The target was a bacterial PIN domain-containing protein.

Target sequence: MALQEEMTEKIFFDTSAIYTYINRKDPDHRRIKNIVAPFRGKFVITNYIFDEIITLVSARLGHETALYVGSILRNSPQIENIWVTQNDEAEAWKLFVERKDKEYSFTDCTSFVVMRRIGIKKSLALDGHFRQEGFEG

Starting minibinder sequence: NLKKMKKKLKKLQKLLEDDDYELDKEEAVELVGIVKELKKNPGSKESQEVLAEAKNALLIAGPITVKVFLKIMQ

A model of the two together, with the target as the first chain:
């Protein structure tokens, strides 16, 4: 009876989409907000995504906003925070080497490895890299 | 008093459907207050869901709410 509620949908939340959600002036903000607002599942991020988003928000929107965003993201009940392990990093490096013509960042490669490890197929991202690697979204 | 917080959060969420709307100071205090209260007593699955929605609303609430949050939660 409760199994359907326990099989919560998970979507990987890439840095680009988090930033677009936060930045109301972004031309894609409304599109991302319309996905986030009704979503009842879990957003998944990694410690690499967290580092990247806090660094970006600090650079673009200032230290106070970065502190605010970080405080909210660290303990949100809707955000599952996945640690990139040493093994994940090793696999991400192999992928980074293998995909030399895809222009993936190393963070992208860690995201792909984590998604495969935990079985997440869906992503929320603004660029085409996740689709190029065969993920949905 | 979860019902009261849910009703107030829905009202704030409706305001924030307008991308140009920024919560005023009273509205910001109210939103931050919901988050603060629910963090103290996470409680049921339902209160966890309200907390998640409130945090999503915080992320888009605007500069007044940033200042209120840092004053209250720090």
């Amino acid at each position: 009876m409760a199994l359907q509620e326990e099989m919560t949908e998970k979507i990987f939340f890439d840095t680009s989409a988090i930033y677009t959600y936060i930045n109301r002036k972004d031309p894609d903000h409304r599109r991302i907000k319309n996905i986030v607002a009704p979503f009842r599942g879990k957003f998944v991020i990694t410690n690499y995504i967290f580092d990247e988003i806090i660094t970006l928000v600090s650079a673009r929107l200032g230290h106070e906003t970065a502190l605010y965003v970080g405080s909210i993201l660290r303990n949100s009940p809707q955000i599952e925070n996945i640690w990139v392990t040493q093994n994940d990093e090793a696999e991400a490096w192999k992928l980074f080497v293998e995909r030399k013509d895809k222009e993936y960042s190393f963070t992208d490669c860690t995201s792909f490895v984590v998604m495969r490890r935990i079985g997440i197929k869906k992503s929320l991202a603004l660029d085409g890299h996740f689709r190029q690697e065969g993920f949905e979204g | 008093n979860l019902k009261k917080m849910k009703k107030k959060l829905k009202k704030l969420q409706k305001l924030l459907e307008d991308d140009d709307y920024e919560l005023d100071k009273e509205e910001a205090v109210e939103l931050v207050g919901i988050v603060k209260e629910l963090k103290k007593n996470p409680g049921s699955k339902e209160s966890q869901e309200v907390l998640a929605e409130a945090k999503n609303a915080l992320l888009i609430a605007g500069p007044i709410t940033v200042k209120v949050f840092l004053k209250i939660m720090q």

All structures and all shifts in binding described here came from computation, not experiment.

The first round changed the binder's N to Y at position 56, and the variant underperformed the starting design in silico. N56, in helix 3, had made a backbone hydrogen bond with target Y21 and another hydrogen bond with target Q78. The variant could not be placed reliably on the target, perhaps because an aromatic ring was too bulky for a site suited to a small amide. The starting sequence remained the working design.

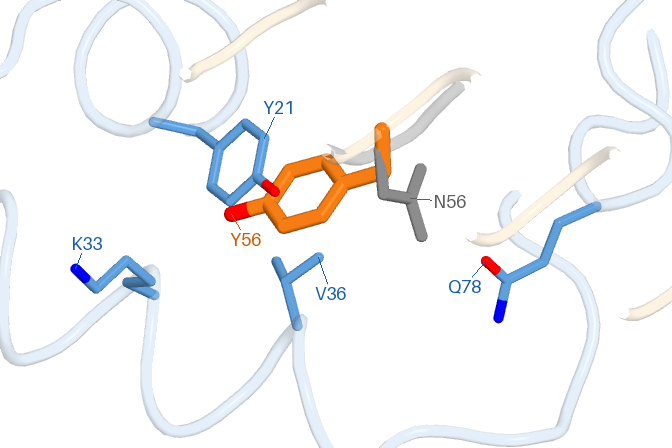
N to Y at position 56, laid onto the earlier design's pose, with the old side chain gray, the new one orange, and target Y21, K33, V36 and Q78 blue. Only one of the repeated predictions is pictured each time, with dashes for its possible hydrogen bonds; some don't hold up in repeat predictions, and the text doesn't count them.

With L to F at position 58, the binder was far less likely to bind, by the model. This helix 3 leucine had rested against target I72 and made a backbone hydrogen bond with target Y68. The variant's position on the target was uncertain, and the rigid ring may have fitted poorly there. Leucine was retained.

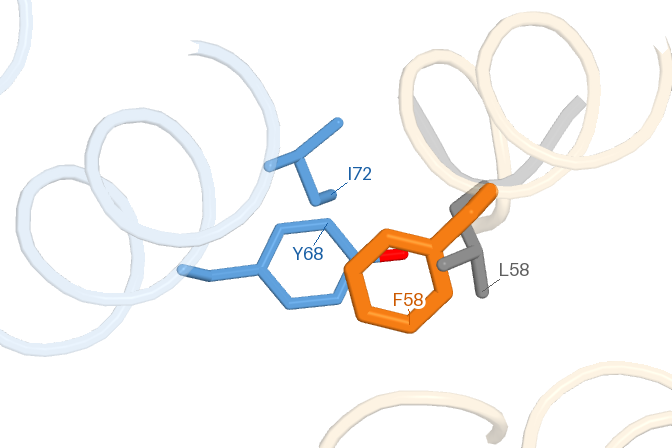
L to F at position 58, laid onto the earlier design's pose, beside target Y68 and I72.

Substituting I to Q at position 60 underperformed in silico and was dropped. I60, also in helix 3, had lain against target Y21, whereas glutamine gave no dependable arrangement of the complex. A flexible, polar side chain was probably a poorer partner for the aromatic ring.

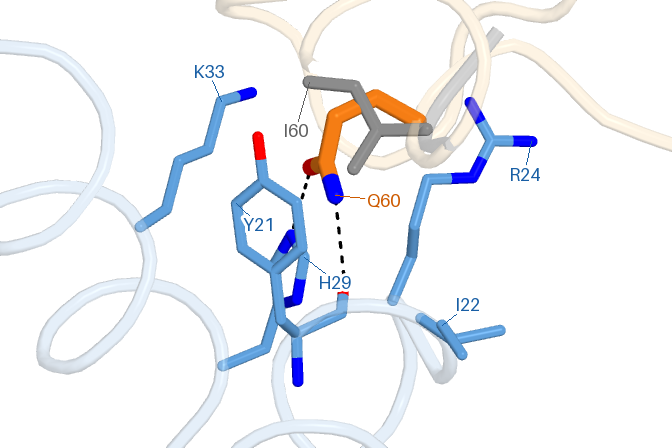
I to Q at position 60, with target Y21, I22, R24, H29 and K33.

Round 4, E to A at position 53, left the binder much less likely to bind, by the model, and was rejected. The helix 3 glutamate had formed a salt bridge with R40 in a target loop. Alanine cannot pair with arginine, which may explain why no clear binding mode emerged.

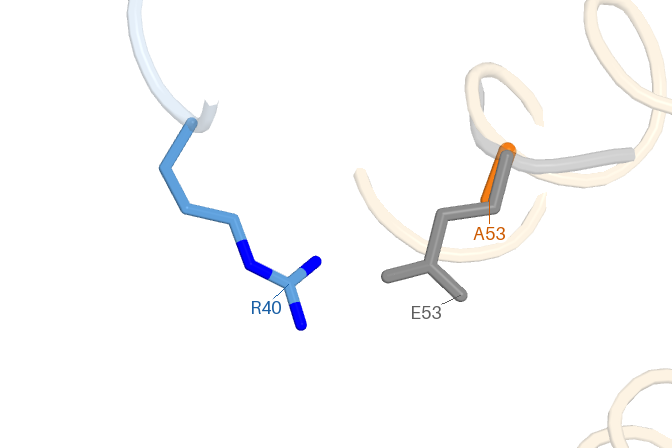
E to A at position 53, laid onto the earlier design's pose, near target R40.

E to D at position 26 performed about as well as the working design in silico. Neither acid made lasting contact with the target from this helix 2 position, so shortening the side chain presumably mattered little. E26 stayed.

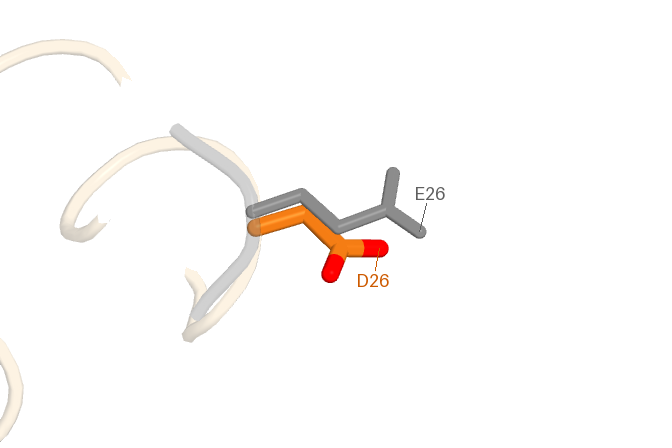
E to D at position 26, with no target residue close enough to be drawn.

In round 6, E to Y at position 53 underperformed badly in silico and was discarded. The salt bridge with target R40 was again forfeited, and the complex was poorly defined. Since a small and a large neutral residue had both fared badly, the negative charge seemed to be what mattered.

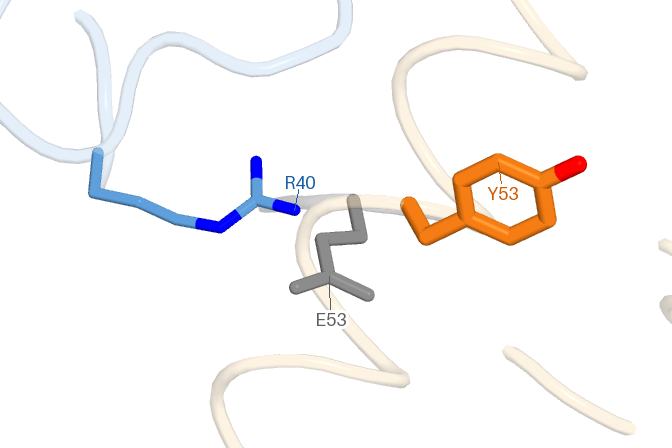
E to Y at position 53, near target R40.

V to Y at position 66 made the binder far less likely to bind, by the model. The compact valine in helix 4 had nestled against target Y68, while the variant found no convincing placement. Tyrosine may have crowded that contact, and valine was kept.

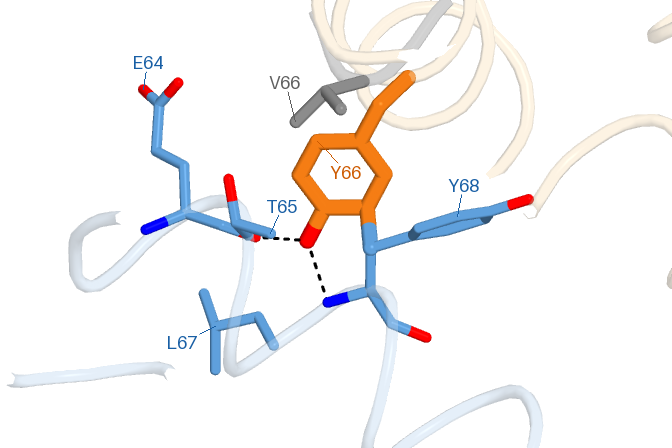
V to Y at position 66, with target E64, T65, L67 and Y68.

For L to M at position 51, the modelled likelihood of binding was essentially unchanged. Both residues touched target P77 from helix 3, suggesting that either nonpolar side chain could cover the proline. The working design retained leucine.

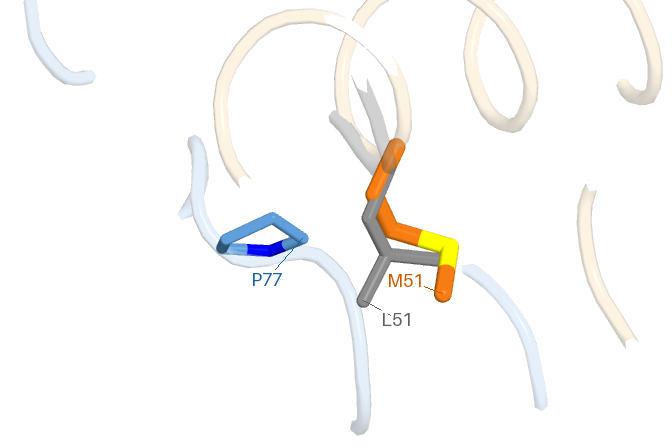
L to M at position 51, beside target P77.

Round 9 introduced I to L at position 60, which underperformed in silico and was set aside. Isoleucine's contact with target Y21 gave way to an uncertain complex. Leucine has the same size and similar hydrophobicity but branches farther from the backbone, so shape apparently mattered here.

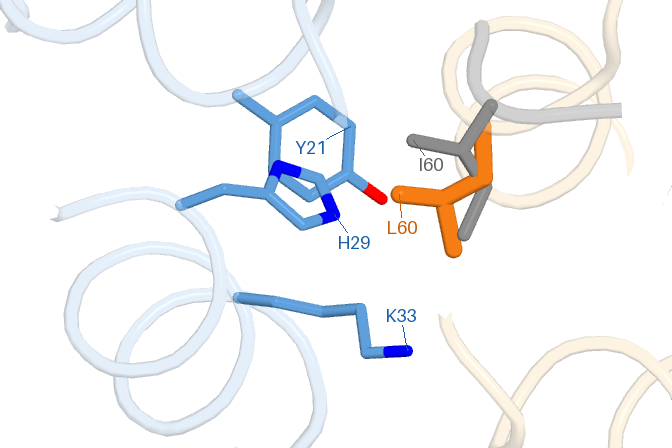
I to L at position 60, with target Y21, H29 and K33.

After L to M at position 59, the binder was less likely to bind, by the model. From helix 3, L59 had fitted among target Y21, V69 and I72, and the methionine variant could not be positioned with any certainty. This hydrophobic patch may have been better filled by a branched side chain than by a flexible, linear one. L59 was kept.

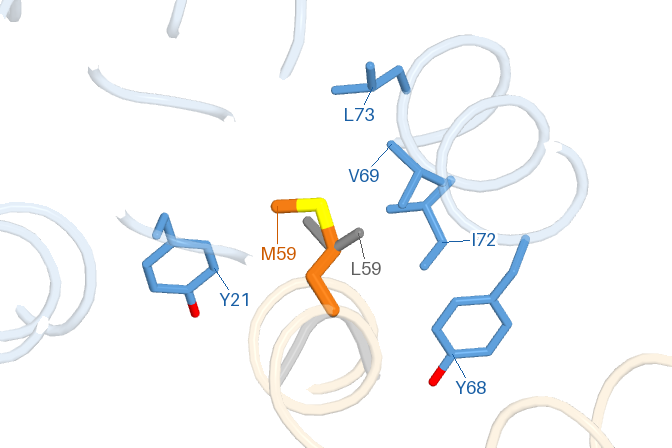
L to M at position 59, with target Y21, Y68, V69, I72 and L73.

I to T at position 60 underperformed in silico and was not adopted. Threonine branches as isoleucine does but is smaller and polar, and it left the binding mode unresolved. Taken with glutamine and leucine, this suggested that the contact with target Y21 depended on both isoleucine's shape and its nonpolar bulk.

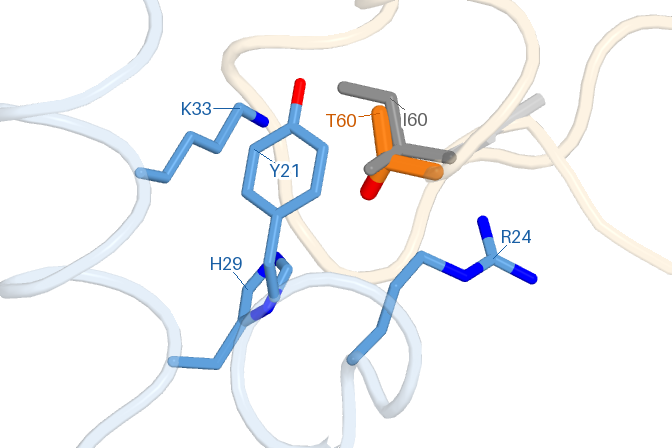
I to T at position 60, with target Y21, R24, H29 and K33.

Round 12 made the substitution L to A at position 58, and by the model the variant was less likely to bind. No reliable complex was obtained. A lone methyl group probably could not reach target I72 as leucine had, and the substitution was dropped.

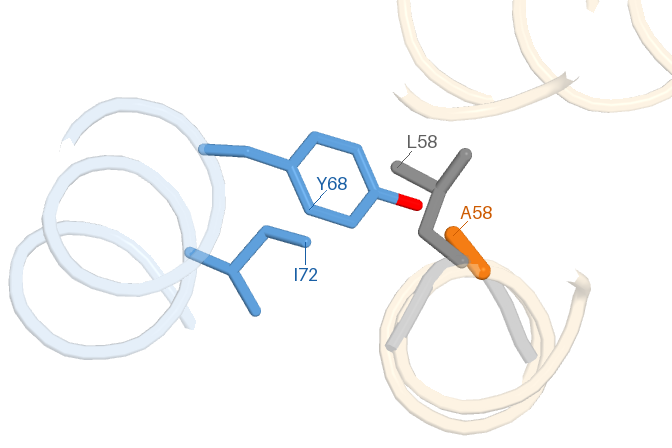
L to A at position 58, beside target Y68 and I72.

L to V at position 58 underperformed by a wide margin in silico, also without a well-defined complex. With larger and smaller replacements all faring worse, the site by target Y68 and I72 appeared to need leucine's particular shape, which was retained. The contacts did not explain why valine cost more than alanine, though valine is generally less comfortable in a helix.

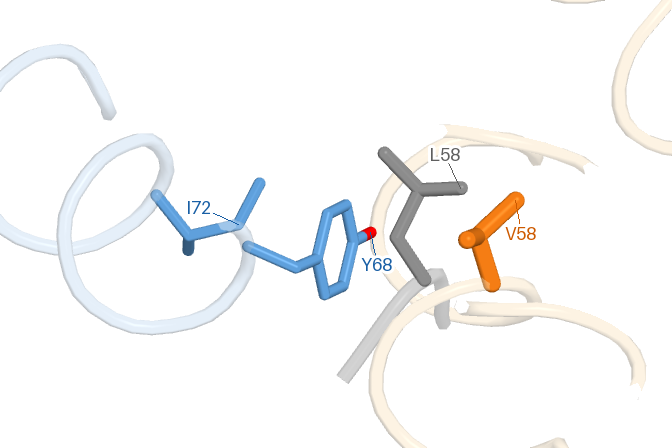
L to V at position 58, beside target Y68 and I72.

With E to D at position 17, the variant outperformed the working design in silico. E17, in helix 1, had made only a backbone hydrogen bond with target K33. Aspartate preserved it and added a backbone hydrogen bond and a salt bridge with target R30, while binder D19 gained a hydrogen bond to target H29. The shorter acid seemingly let this stretch sit more closely against the basic patch. D17 was carried forward.

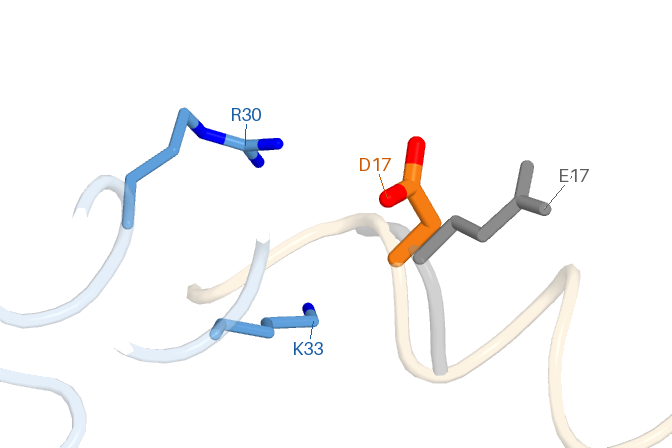
E to D at position 17, with target R30 and K33.

F to Y at position 69 made the binder more likely to bind, by the model. The phenylalanine in helix 4 had leaned on target Y68 and S71. Tyrosine maintained both contacts and added a hydrogen bond to S71, so the benefit plausibly came from supplying a hydroxyl without disturbing the ring's fit. Y69 joined D17 in the working design.

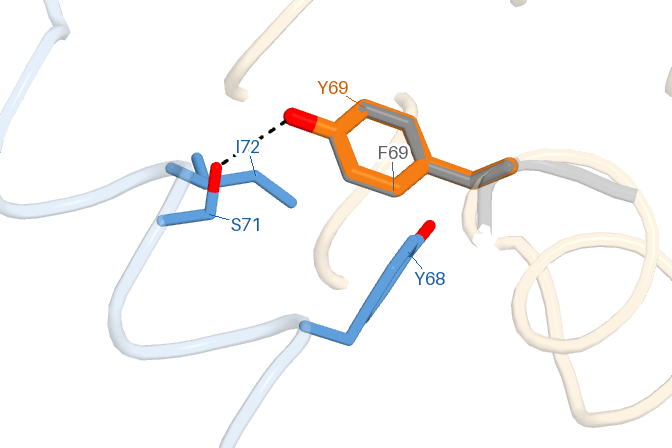
F to Y at position 69, with target Y68, S71 and I72.

In round 16, L to N at position 70 came out roughly level with the working design in silico. The helix 4 leucine had touched target E64, and asparagine instead hydrogen-bonded to that residue's backbone. One modest interaction apparently compensated for the other, and leucine stayed.

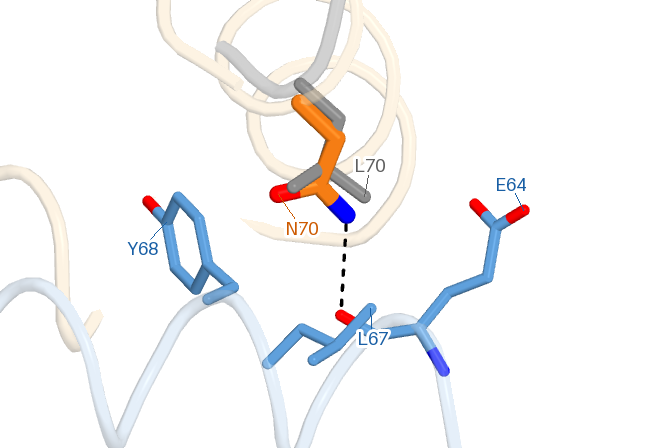
L to N at position 70, with target E64, L67 and Y68.

A to H at position 52 underperformed severely in silico and was rejected. The helix 3 alanine had sat against target Q78, whereas histidine gave no trustworthy placement. There was probably too little room for an imidazole ring beside this target loop.

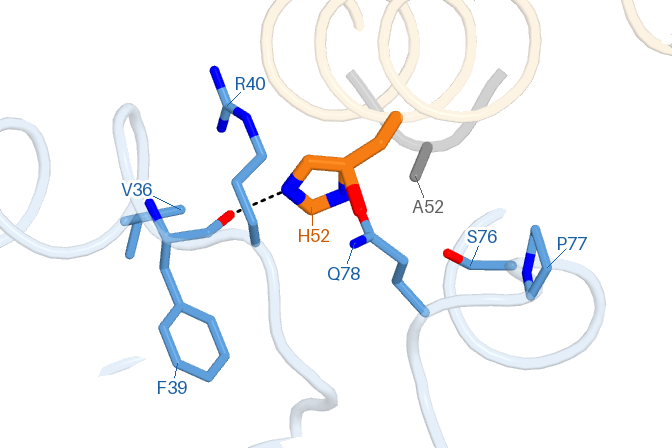
A to H at position 52, with target V36, F39, R40, S76, P77 and Q78.

By the model, K to Y at position 55 made the binder far more likely to bind. In the working design, this helix 3 lysine had lain along target I72, N75 and S76. Tyrosine covered the same residues and also reached P77, suggesting that a broad ring suited this uncharged surface better than a flexible, charged chain.

Other contacts shifted too, and may have contributed. Binder E22 came against target R24, and binder V66 against target E64. Binder I60 gained contact with target K33 but lost a backbone hydrogen bond with target R24. Y55 entered the working design.

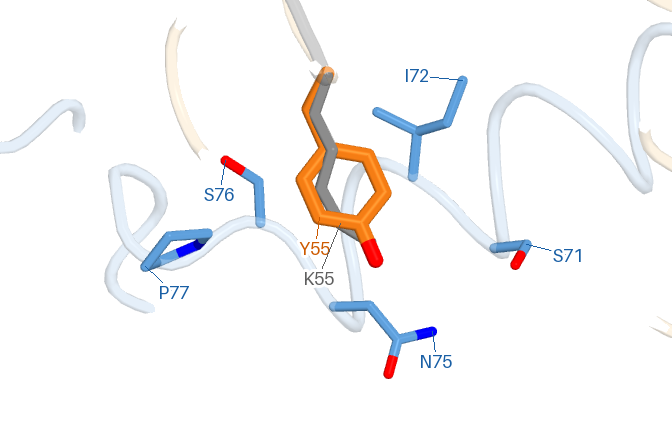
K to Y at position 55, with target S71, I72, N75, S76 and P77.

K to S at position 39 left the binder about as likely to bind, by the model. The helix 2 lysine had hydrogen-bonded to target N75, while serine made no persistent contact, and the salt bridge between binder D17 and target R30 also disappeared. Neither interaction seemed essential in this setting. K39 was retained.

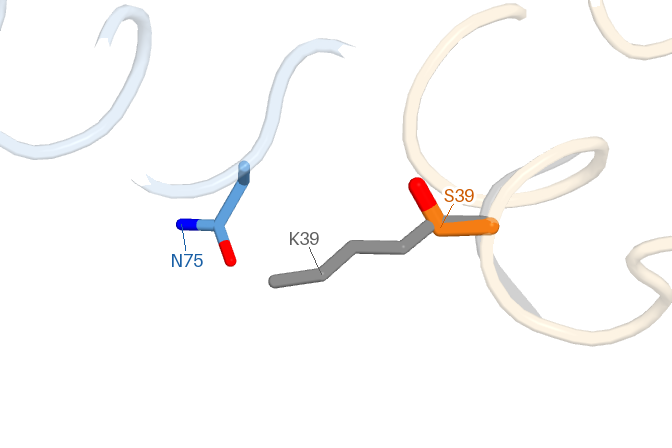
K to S at position 39, near target N75.

The best design overall carried E to D at position 17, K to Y at position 55 and F to Y at position 69. It far outperformed the starting design in silico, and its interface was predicted with confidence.

Final sequence: NLKKMKKKLKKLQKLLDDDDYELDKEEAVELVGIVKELKKNPGSKESQEVLAEAYNALLIAGPITVKVYLKIMQ

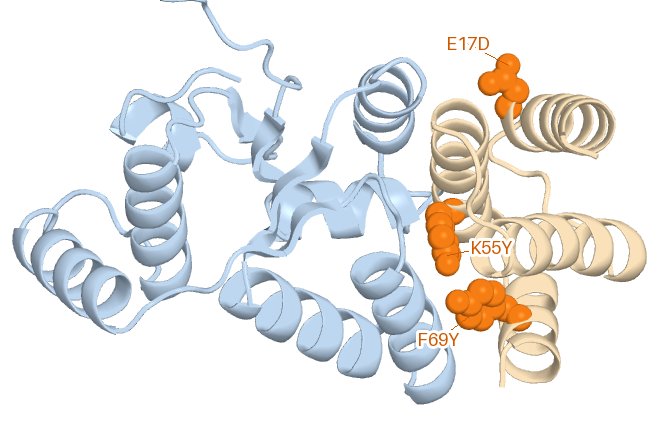
The final complex, with the target pale blue, the binder pale orange, and side chains that differ from the start as orange spheres.

For this target, the predictions favored a closely fitted hydrophobic core on binder helix 3, with L58, L59 and I60 meeting target Y21, Y68, V69 and I72. Around it they favored small residues at binder positions 52 and 66, and asparagine at 56 to hydrogen-bond with target Q78. Tyrosine was preferred at 55, where it spread from target I72 to P77, and at 69, where it hydrogen-bonded to target S71.

Acidic side chains suited the target's basic residues, with binder E53 facing R40 and binder D17 facing R30. Binder D19 also paired with target R30 and K33, although it was never varied. Binder positions 26, 39, 51 and 70 tolerated the substitutions tried. The predictions argued against neutralizing position 53, placing rings at 52, 56, 58 or 66, or making even conservative substitutions at 58 to 60.